# Nanobody variants against a Selenomonas sugar phosphotransferase

The target is protein-N(Pi)-phosphohistidine--sugar phosphotransferase from Selenomonas.

Target sequence: MKYSVTFTAIGNFALDLLKNRRSLIIFDKDVHYSYEDVVVSHTKGALNADICAGDRLTIAERTYTVSGVGADANVNLRESGHVTLHFVEEGSEAIVQPGEILLVGSGLPRVMVGDTLTIA

Starting nanobody, numbered sequentially along the chain: EVQLVESGGGLVQPGRSLTLSCAASGFTASRYFMGWYRQAPGKQRELVAAIIDDFLFYIDSVRGRFTISRDNAKNSIYLQMNSLRPEDTALYYCARLLTLSGSRIDLQYWGQGTQVTVSS

In silico complex, binder last:
């Protein structure tokens, strides 16, 4: 288990961003209030090892495979639980951005307060 | 140096319109979530509208009345406020929020604000 956290708040626009841009911005519960509307907040967690391609990310009951990890993703995740999860289709040519983790899998996740996010 | 300068506020009668402007310097505004927030006396600052690329967000109380837009050539964002109501009275702030990419240089910045007063 590399990372395990629980969602604590869902920003007013966070799910619209997920639906329309296939992106979920997560941040730990100390996120500045001005960002609260665009992110999903979560409990603080320890990053026990760097996230790598091939890792498995689970949100509630859906599991995705990490296909790419941006240059800033592990530092941001370790420092503030901050990362953009970008959900791509199999065979996508998306280029991972510095603070992103690219995820391949079926469909977009359900995101609710109390759901867990784990990476292994 | 990052700067945000709001303008366009004023005293207007209910039902009238105002256009707020936010001139950004020191960064490329189109790469960030940019937002308009407002703070009424005795209340917390609330997000009113936000923009990233061509994706737009509005809170329910302003949807259909306010329009956020961006002019990339002028590195500026705007808030067109139509059908103004007394409850829209607030100090309006332009803000740089987050990038979708989650870069480590994502620091929050605010302008000084521009006052909008809607009264008879």
């Amino acid at each position: 288990m590399k990372y395990s956290v629980t969602f604590t708040a869902i920003g007013n626009f966070a799910l619209d961003l997920l639906k329309n841009r296939r992106s979920l911005i997560i941040f730990d519960k100390d996120v500045h209030y001005s960002y609260e509307d665009v992110v999903v907040s979560h409990t603080k967690g320890a990053l026990n090892a760097d996230i790598c391609a091939g890792d498995r990310l689970t949100i509630a009951e859906r599991t995705y495979t990490v296909s790419g990890v941006g240059a800033d993703a592990n530092v941001n995740l370790r420092e503030s639980g901050h990362v953009t999860l970008h959900f791509v289709e199999e065979g996508s040519e998306a280029i991972v951005q510095p603070g992103e983790i690219l995820l391949v899998g079926s469909g977009l996740p359900r995101v609710m307060v109390g759901d867990t996010l784990t990476i292994a | 140096e990052v700067q945000l300068v709001e303008s366009g506020g004023g005293l207007v009668q209910p039902g009238r319109s105002l256009t707020l402007s936010c001139a950004a310097s020191g960064f490329t505004a189109s790469r960030y979530f940019m937002g308009w927030y407002r703070q009424a006396p005795g209340k917390q600052r609330e997000l009113v509208a936000a923009i990233i690329d061509d994706f737009l967000f509005y809170i329910d109380s302003v949807r259909g009345r306010f329009t956020i837009s961006r002019d990339n050539a002028k590195n500026s964002i705007y808030l067109q406020m139509n059908s103004l109501r007394p409850e829209d009275t607030a100090l309006y702030y332009c803000a740089r929020l987050l990038t979708l990419s989650g870069s480590r240089i994502d620091l929050q910045y605010w302008g000084q604000g521009t006052q909008v007063t809607v009264s008879s």

All structures and outcomes here are computational predictions of the binding interface, not measurements.

## 1. Arg104→His

Against the parent (the best design so far), Arg104→His is predicted to leave binding about the same. In CDR3, Arg104 forms a salt bridge with target Glu79 and a backbone hydrogen bond to target Asp72. Histidine only grazes the target's Asp72 and Asn76, so those bonds seem to add little net benefit. The parent stays.

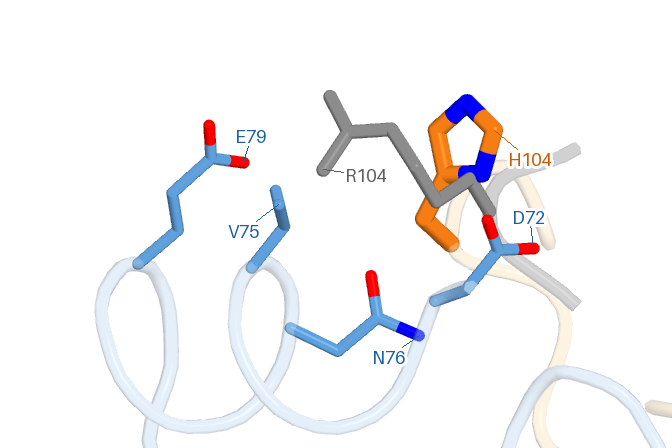
Arg104→His, with the old side chain gray, the new one orange, and target Asp72, Val75, Asn76 and Glu79 blue. Only one of the repeated predictions is pictured each time, with dashes for its possible hydrogen bonds; the text follows the consensus of the predictions, so the two can differ.

## 2. Thr99→Trp + Gln108→Tyr

For Thr99→Trp + Gln108→Tyr, the computed call is worse. In the parent's CDR3, Thr99 hardly reaches target Ile25, while Gln108 hydrogen-bonds to target Ser34 and rests against target Tyr35. The mutant has no reliable pose, so neither large ring can be singled out, and both are dropped.

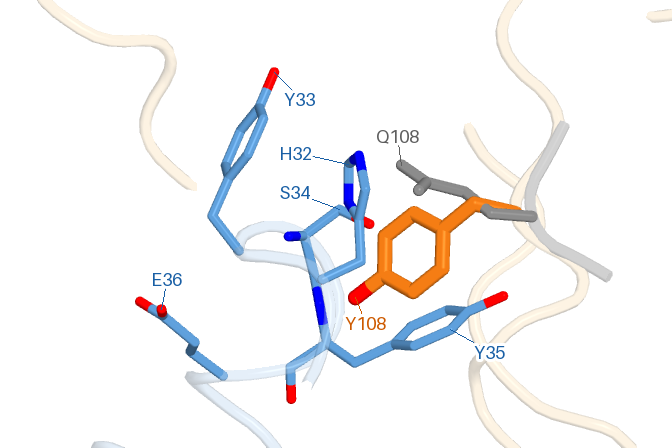
Gln108→Tyr, overlaid on the parent's pose, near target Ser34 and Tyr35.

## 3. Leu97→Pro

Taken on its own, Leu97→Pro appears to strongly disfavor predicted binding. Leu97, early in CDR3, lies against target Ser34 and Tyr35. Proline restricts the backbone and lacks an amide hydrogen, so it may distort the loop, though the mutant cannot be placed with confidence. Leucine stays.

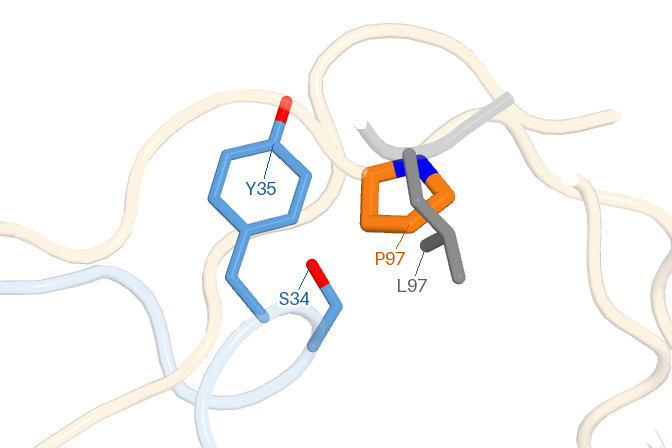
Leu97→Pro, overlaid on the parent's pose, beside target Ser34 and Tyr35.

## 4. Phe33→Val + Arg104→Val

What Phe33→Val + Arg104→Val produces is essentially unaltered predicted binding. In CDR1, Phe33 contacts target Leu17 and Val38, whereas valine only brushes Val38. Binder Val104 finds no steady partner, and binder Leu97 and Gln108 lose their packing against target Tyr35. Binder Ile52 now reaches target Leu17, which may compensate. Neither change is kept.

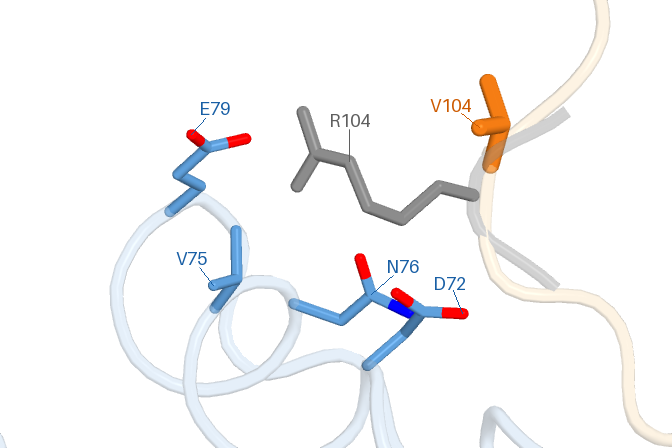
Arg104→Val, with target Asp72, Asn76 and Glu79.

## 5. Asp53→Trp

Compared with the parent, Asp53→Trp is predicted to make a poorer binder. Asp53 in CDR2 forms a salt bridge with target Arg21, which a bulky, neutral indole cannot reproduce. That is a plausible cause, but there is no dependable pose to confirm it. Aspartate stays.

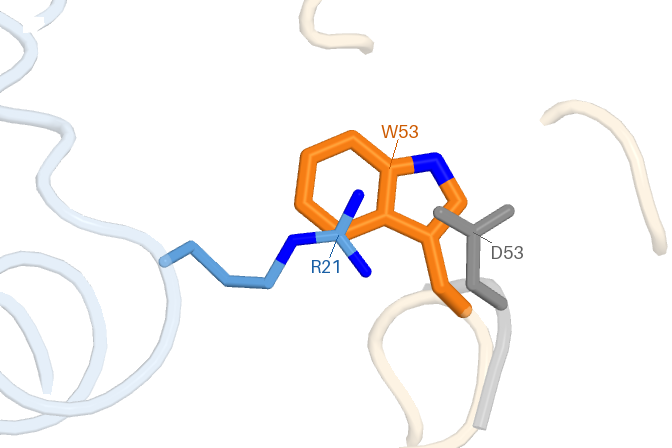
Asp53→Trp, with target Arg21.

## 6. Phe57→Ile + Asp106→Ile

The prediction for Phe57→Ile + Asp106→Ile comes out worse. Phe57 in CDR2 leans on target Phe13, while Asp106 in CDR3 skims target Tyr35 and His82. The mutant's placement is uncertain, and the loss of either the ring or the charge could matter. The pair is discarded.

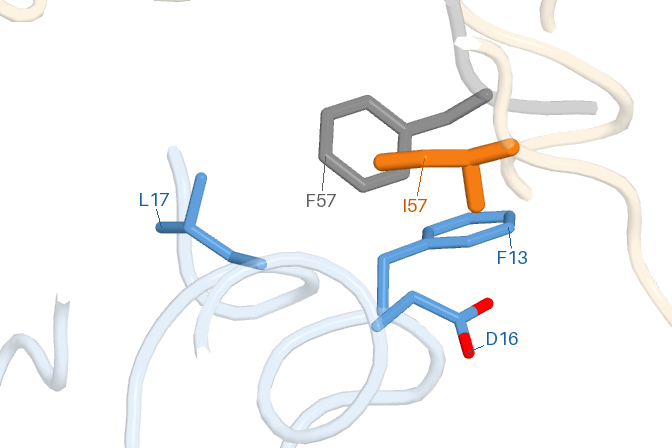
Phe57→Ile, with target Phe13, Asp16 and Leu17.

## 7. Ile52→Ala + Gln108→Tyr

Taken together, Ile52→Ala + Gln108→Tyr appears to disfavor modelled binding. Ile52 in CDR2 only grazes target Arg21, and the mutant gives no trustworthy pose. Both mutants carrying Tyr108 fare worse, which suggests that glutamine's hydrogen bond to target Ser34 is useful, although neither isolates it. The parent stands.

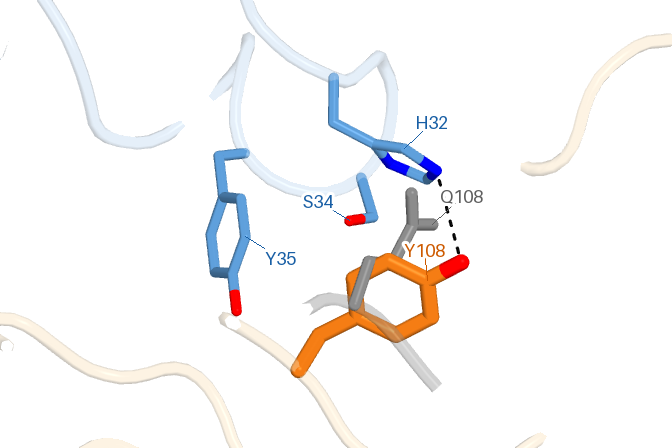
Gln108→Tyr, with target His32, Ser34 and Tyr35.

## 8. Leu97→Ser + Arg104→Tyr

Leu97→Ser + Arg104→Tyr produces far weaker predicted binding. No convincing pose emerges. Since binder position 104 has tolerated histidine and valine, suspicion falls on the small, polar serine replacing leucine against target Ser34 and Tyr35. The mutant is set aside.

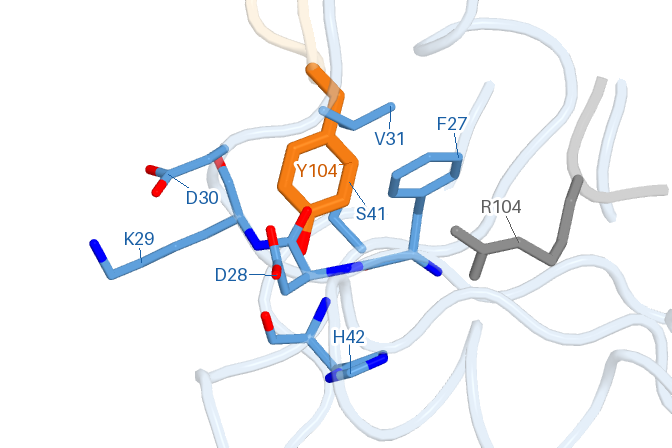
Arg104→Tyr, overlaid on the parent's pose, with target residues including Phe27, Asp30 and His42.

## 9. Phe55→Leu

Against the parent, Phe55→Leu is predicted to make a better binder. The CDR2 phenylalanine lies against target Asp16 and Asn20, while leucine contacts target Asn20 and Arg21. The smaller aliphatic side chain may fit better along the arginine's hydrocarbon stem. This mutant becomes the parent.

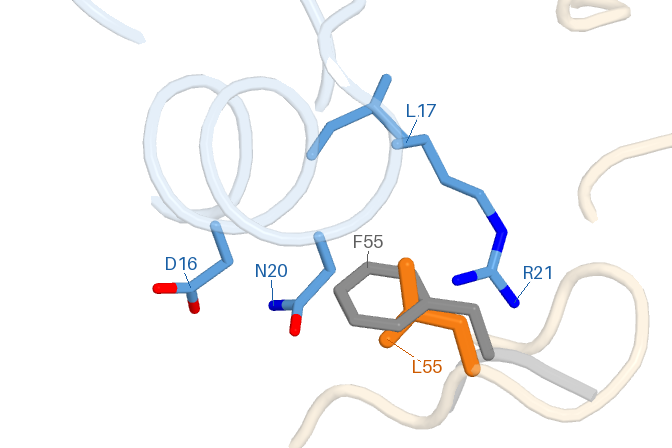
Phe55→Leu, with target Asp16, Asn20 and Arg21.

## 10. Phe33→Leu + Phe57→Met

For Phe33→Leu + Phe57→Met, the computed call is better. Binder Leu33 keeps target Val38 but releases Leu17, which binder Met57 picks up while retaining target Phe13 and Asp16. Binder Ala50 and Ile59 also close onto Phe13, although binder Leu97 leaves target Tyr35 and binder Gln108 loses a hydrogen bond to target His32.

Flexible methionine may let CDR2 settle around this hydrophobic helix face, but the credit belongs to the pair. Both changes carry forward.

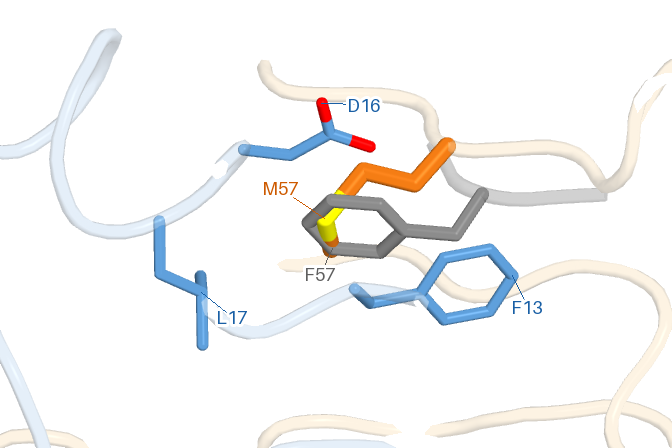
Phe57→Met, with target Phe13, Asp16 and Leu17.

## 11. Asp53→Glu + Leu97→Ser

As a pair, Asp53→Glu + Leu97→Ser appears to disfavor predicted binding. Glutamate preserves the salt bridge to target Arg21. Binder Leu97 by now only grazes target Val38, and serine's contacts are also faint. Binder Leu33 gains target Leu17, while binder Arg104 loses its packing against target Asp72. These small shifts do not clearly explain the result. Neither change is kept.

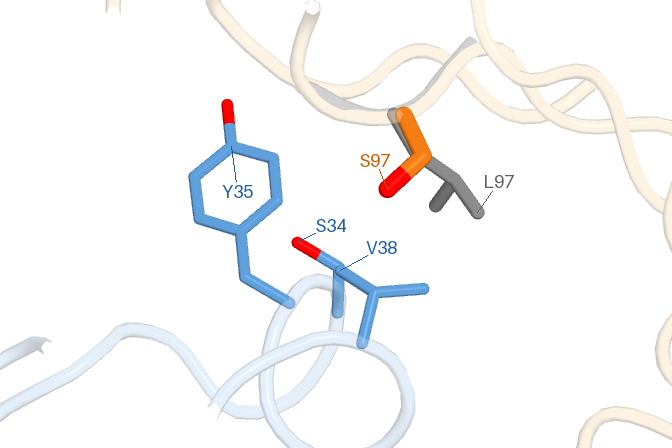
Leu97→Ser, with target Ser34, Tyr35 and Val38.

## 12. Leu55→Lys + Leu100→Ile

What Leu55→Lys + Leu100→Ile produces is much weaker modelled binding. Lysine keeps target Asn20 but loses Arg21, perhaps through charge repulsion. In CDR3, Leu100 nestles against target Leu17 and Arg21 and makes a backbone hydrogen bond to target Thr84. Isoleucine, which branches closer to the backbone, manages only glancing contacts. Either change could be responsible, and both are dropped.

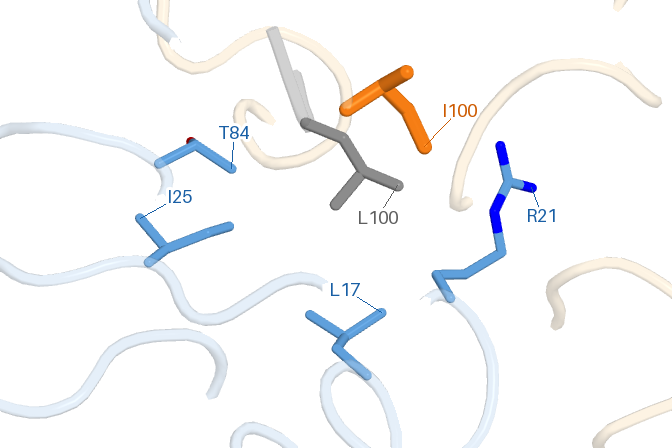
Leu100→Ile, with target Leu17, Arg21, Ile25 and Thr84.

## 13. Ala50→Trp + Asp106→Ser

Relative to the parent, Ala50→Trp + Asp106→Ser is predicted to make a far poorer binder. Ala50 in CDR2 sits against target Phe13, and the parent's Asp106 now has a backbone hydrogen bond to target Tyr35. Tryptophan may not fit where a methyl group suffices, but the mutant has no reliable pose and serine may contribute. The parent stays.

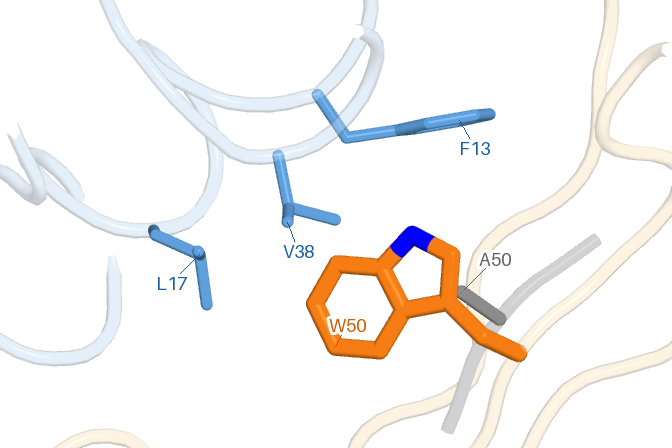
Ala50→Trp, with target Phe13, Leu17 and Val38.

## 14. Asp54→Pro + Asp106→Asn

The prediction for Asp54→Pro + Asp106→Asn comes out far worse. Proline removes the salt bridge from CDR2 Asp54 to target Arg21, and asparagine loses the backbone hydrogen bond to target Tyr35. New contacts, including a backbone hydrogen bond between binder Asp53 and target Arg21, apparently fail to compensate. The two effects cannot be separated, and both aspartates stay.

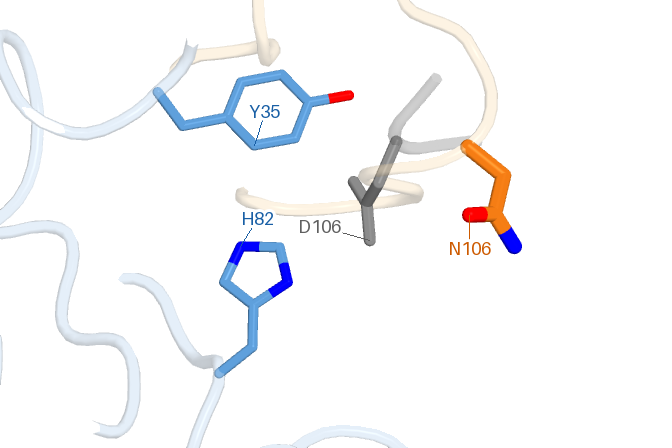
Asp106→Asn, with target Tyr35 and His82.

## 15. Leu98→Lys

Taken alone, Leu98→Lys appears to disfavor predicted binding. Either side chain contacts target Tyr35, but other parts of CDR3 loosen: Gly102 and Gln108 lose backbone hydrogen bonds to target Asn76 and Tyr35, respectively. A charge in this largely hydrophobic setting may shift the loop. Leucine is retained.

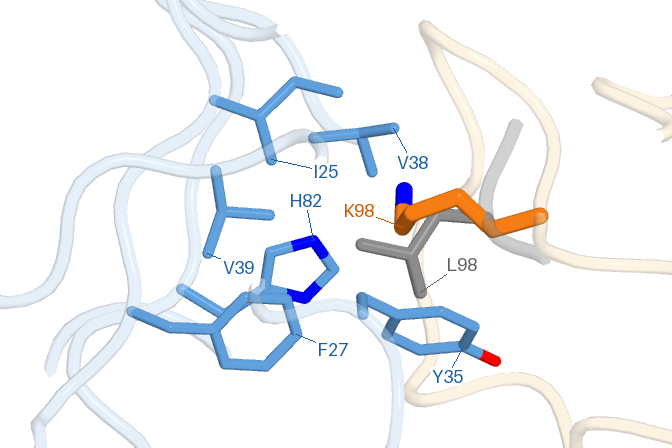
Leu98→Lys, with target Ile25, Phe27, Tyr35 and Val38.

## 16. Ser101→Gly + Arg104→Tyr

Ser101→Gly + Arg104→Tyr produces tighter predicted binding. In CDR3, glycine gives up serine's contact with target Gln97 but keeps the backbone-to-backbone hydrogen bond with target Gly99. Tyrosine loses the salt bridge to target Glu79 and merely brushes target Asn76.

The gains lie nearby: binder Leu98 reaches target Ile25, binder Leu100 reaches target Ser23, and binder Ser103 hydrogen-bonds to target Asp72. Although backbone hydrogen bonds to target Thr84 and Asn76 disappear, the pair may let the loop seat better. Both changes carry forward.

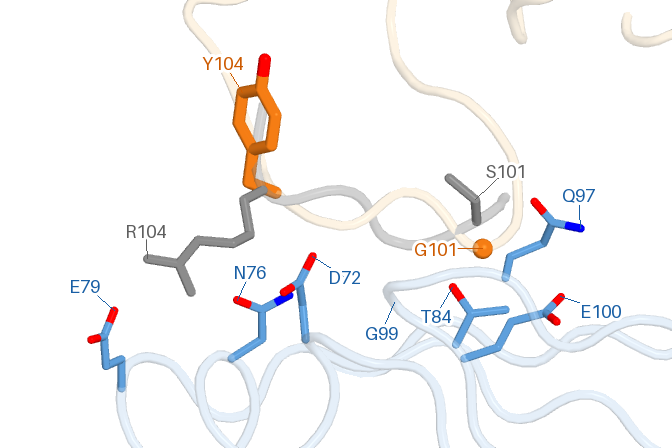
Ser101→Gly + Arg104→Tyr, with target Asp72, Asn76, Glu79, Gln97 and Gly99.

## 17. Ile105→Arg

Against the parent, Ile105→Arg is predicted to make a poorer binder. Ile105 in CDR3 sits among the rings of target Phe27, Tyr35 and His82. Arginine trades these for a salt bridge with target Glu79, and binder Tyr104 takes over Phe27 and His82. Meanwhile, binder Asp54 and Leu55 lose target Arg21, and binder Leu98 loses target Ile25. The new charge pair seems not to repay this disruption, so isoleucine stays.

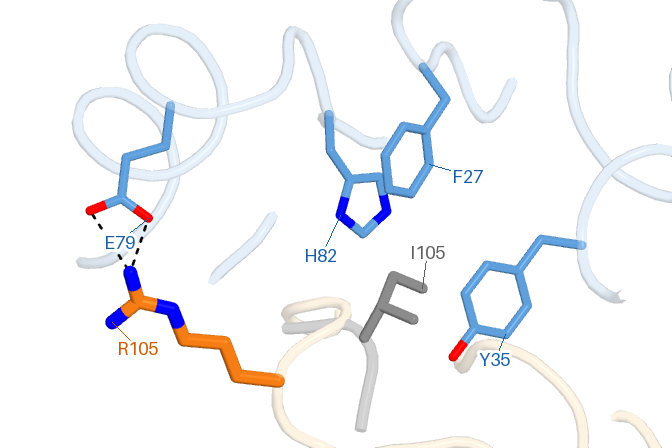
Ile105→Arg, with target Phe27, Tyr35, Glu79 and His82.

## What the predictions favor

The best design is mutant 16, which carries Phe33→Leu + Phe55→Leu + Phe57→Met + Ser101→Gly + Arg104→Tyr. It is predicted to bind far better than the start, with a confidently modelled interface.

Final sequence: EVQLVESGGGLVQPGRSLTLSCAASGFTASRYLMGWYRQAPGKQRELVAAIIDDLLMYIDSVRGRFTISRDNAKNSIYLQMNSLRPEDTALYYCARLLTLGGSYIDLQYWGQGTQVTVSS

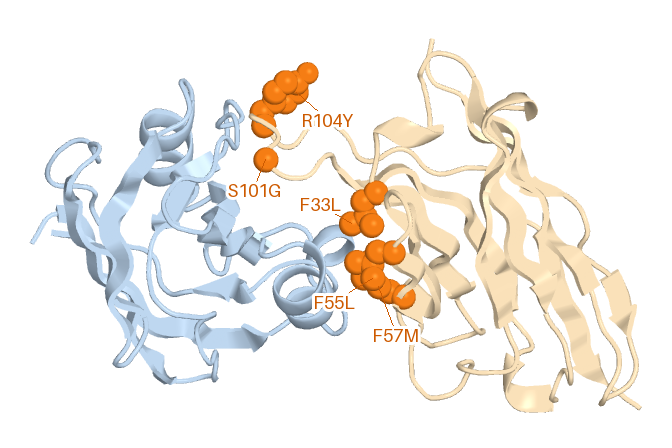
The final complex, with the target pale blue, the binder pale orange, and side chains that differ from the start as orange spheres.

Around target Phe13, Leu17 and Asn20, the predictions favor nonaromatic, hydrophobic binder side chains: small Ala50, with Leu55, Met57 and Ile59. Beside target Arg21 they favor acidic residues at binder positions 53 and 54, with Asp54 making the final salt bridge.

In CDR3, they favor aliphatic Leu98, Leu100 and Ile105 against the surface formed by target Leu17, Ile25, Phe27, Tyr35 and His82, and leucine at binder position 97 despite its sparse contacts. Binder Gly101, Ser103, Asp106 and Gln108 supply hydrogen bonds to target Gly99, Asp72, Tyr35 and Ser34, respectively. Binder Leu33 covers target Val38, while framework Leu47 meets target Phe13, and framework Tyr37 and Trp110 meet target Ser34. Binder position 104 tolerates varied side chains and needs no salt bridge.

Single changes in the binder argue against tryptophan at 53, proline at 97, lysine at 98 and arginine at 105. Paired changes warn, less specifically, against bulk at 50 or 108, proline at 54, lysine at 55, serine at 97, isoleucine at 100 and replacing Asp106.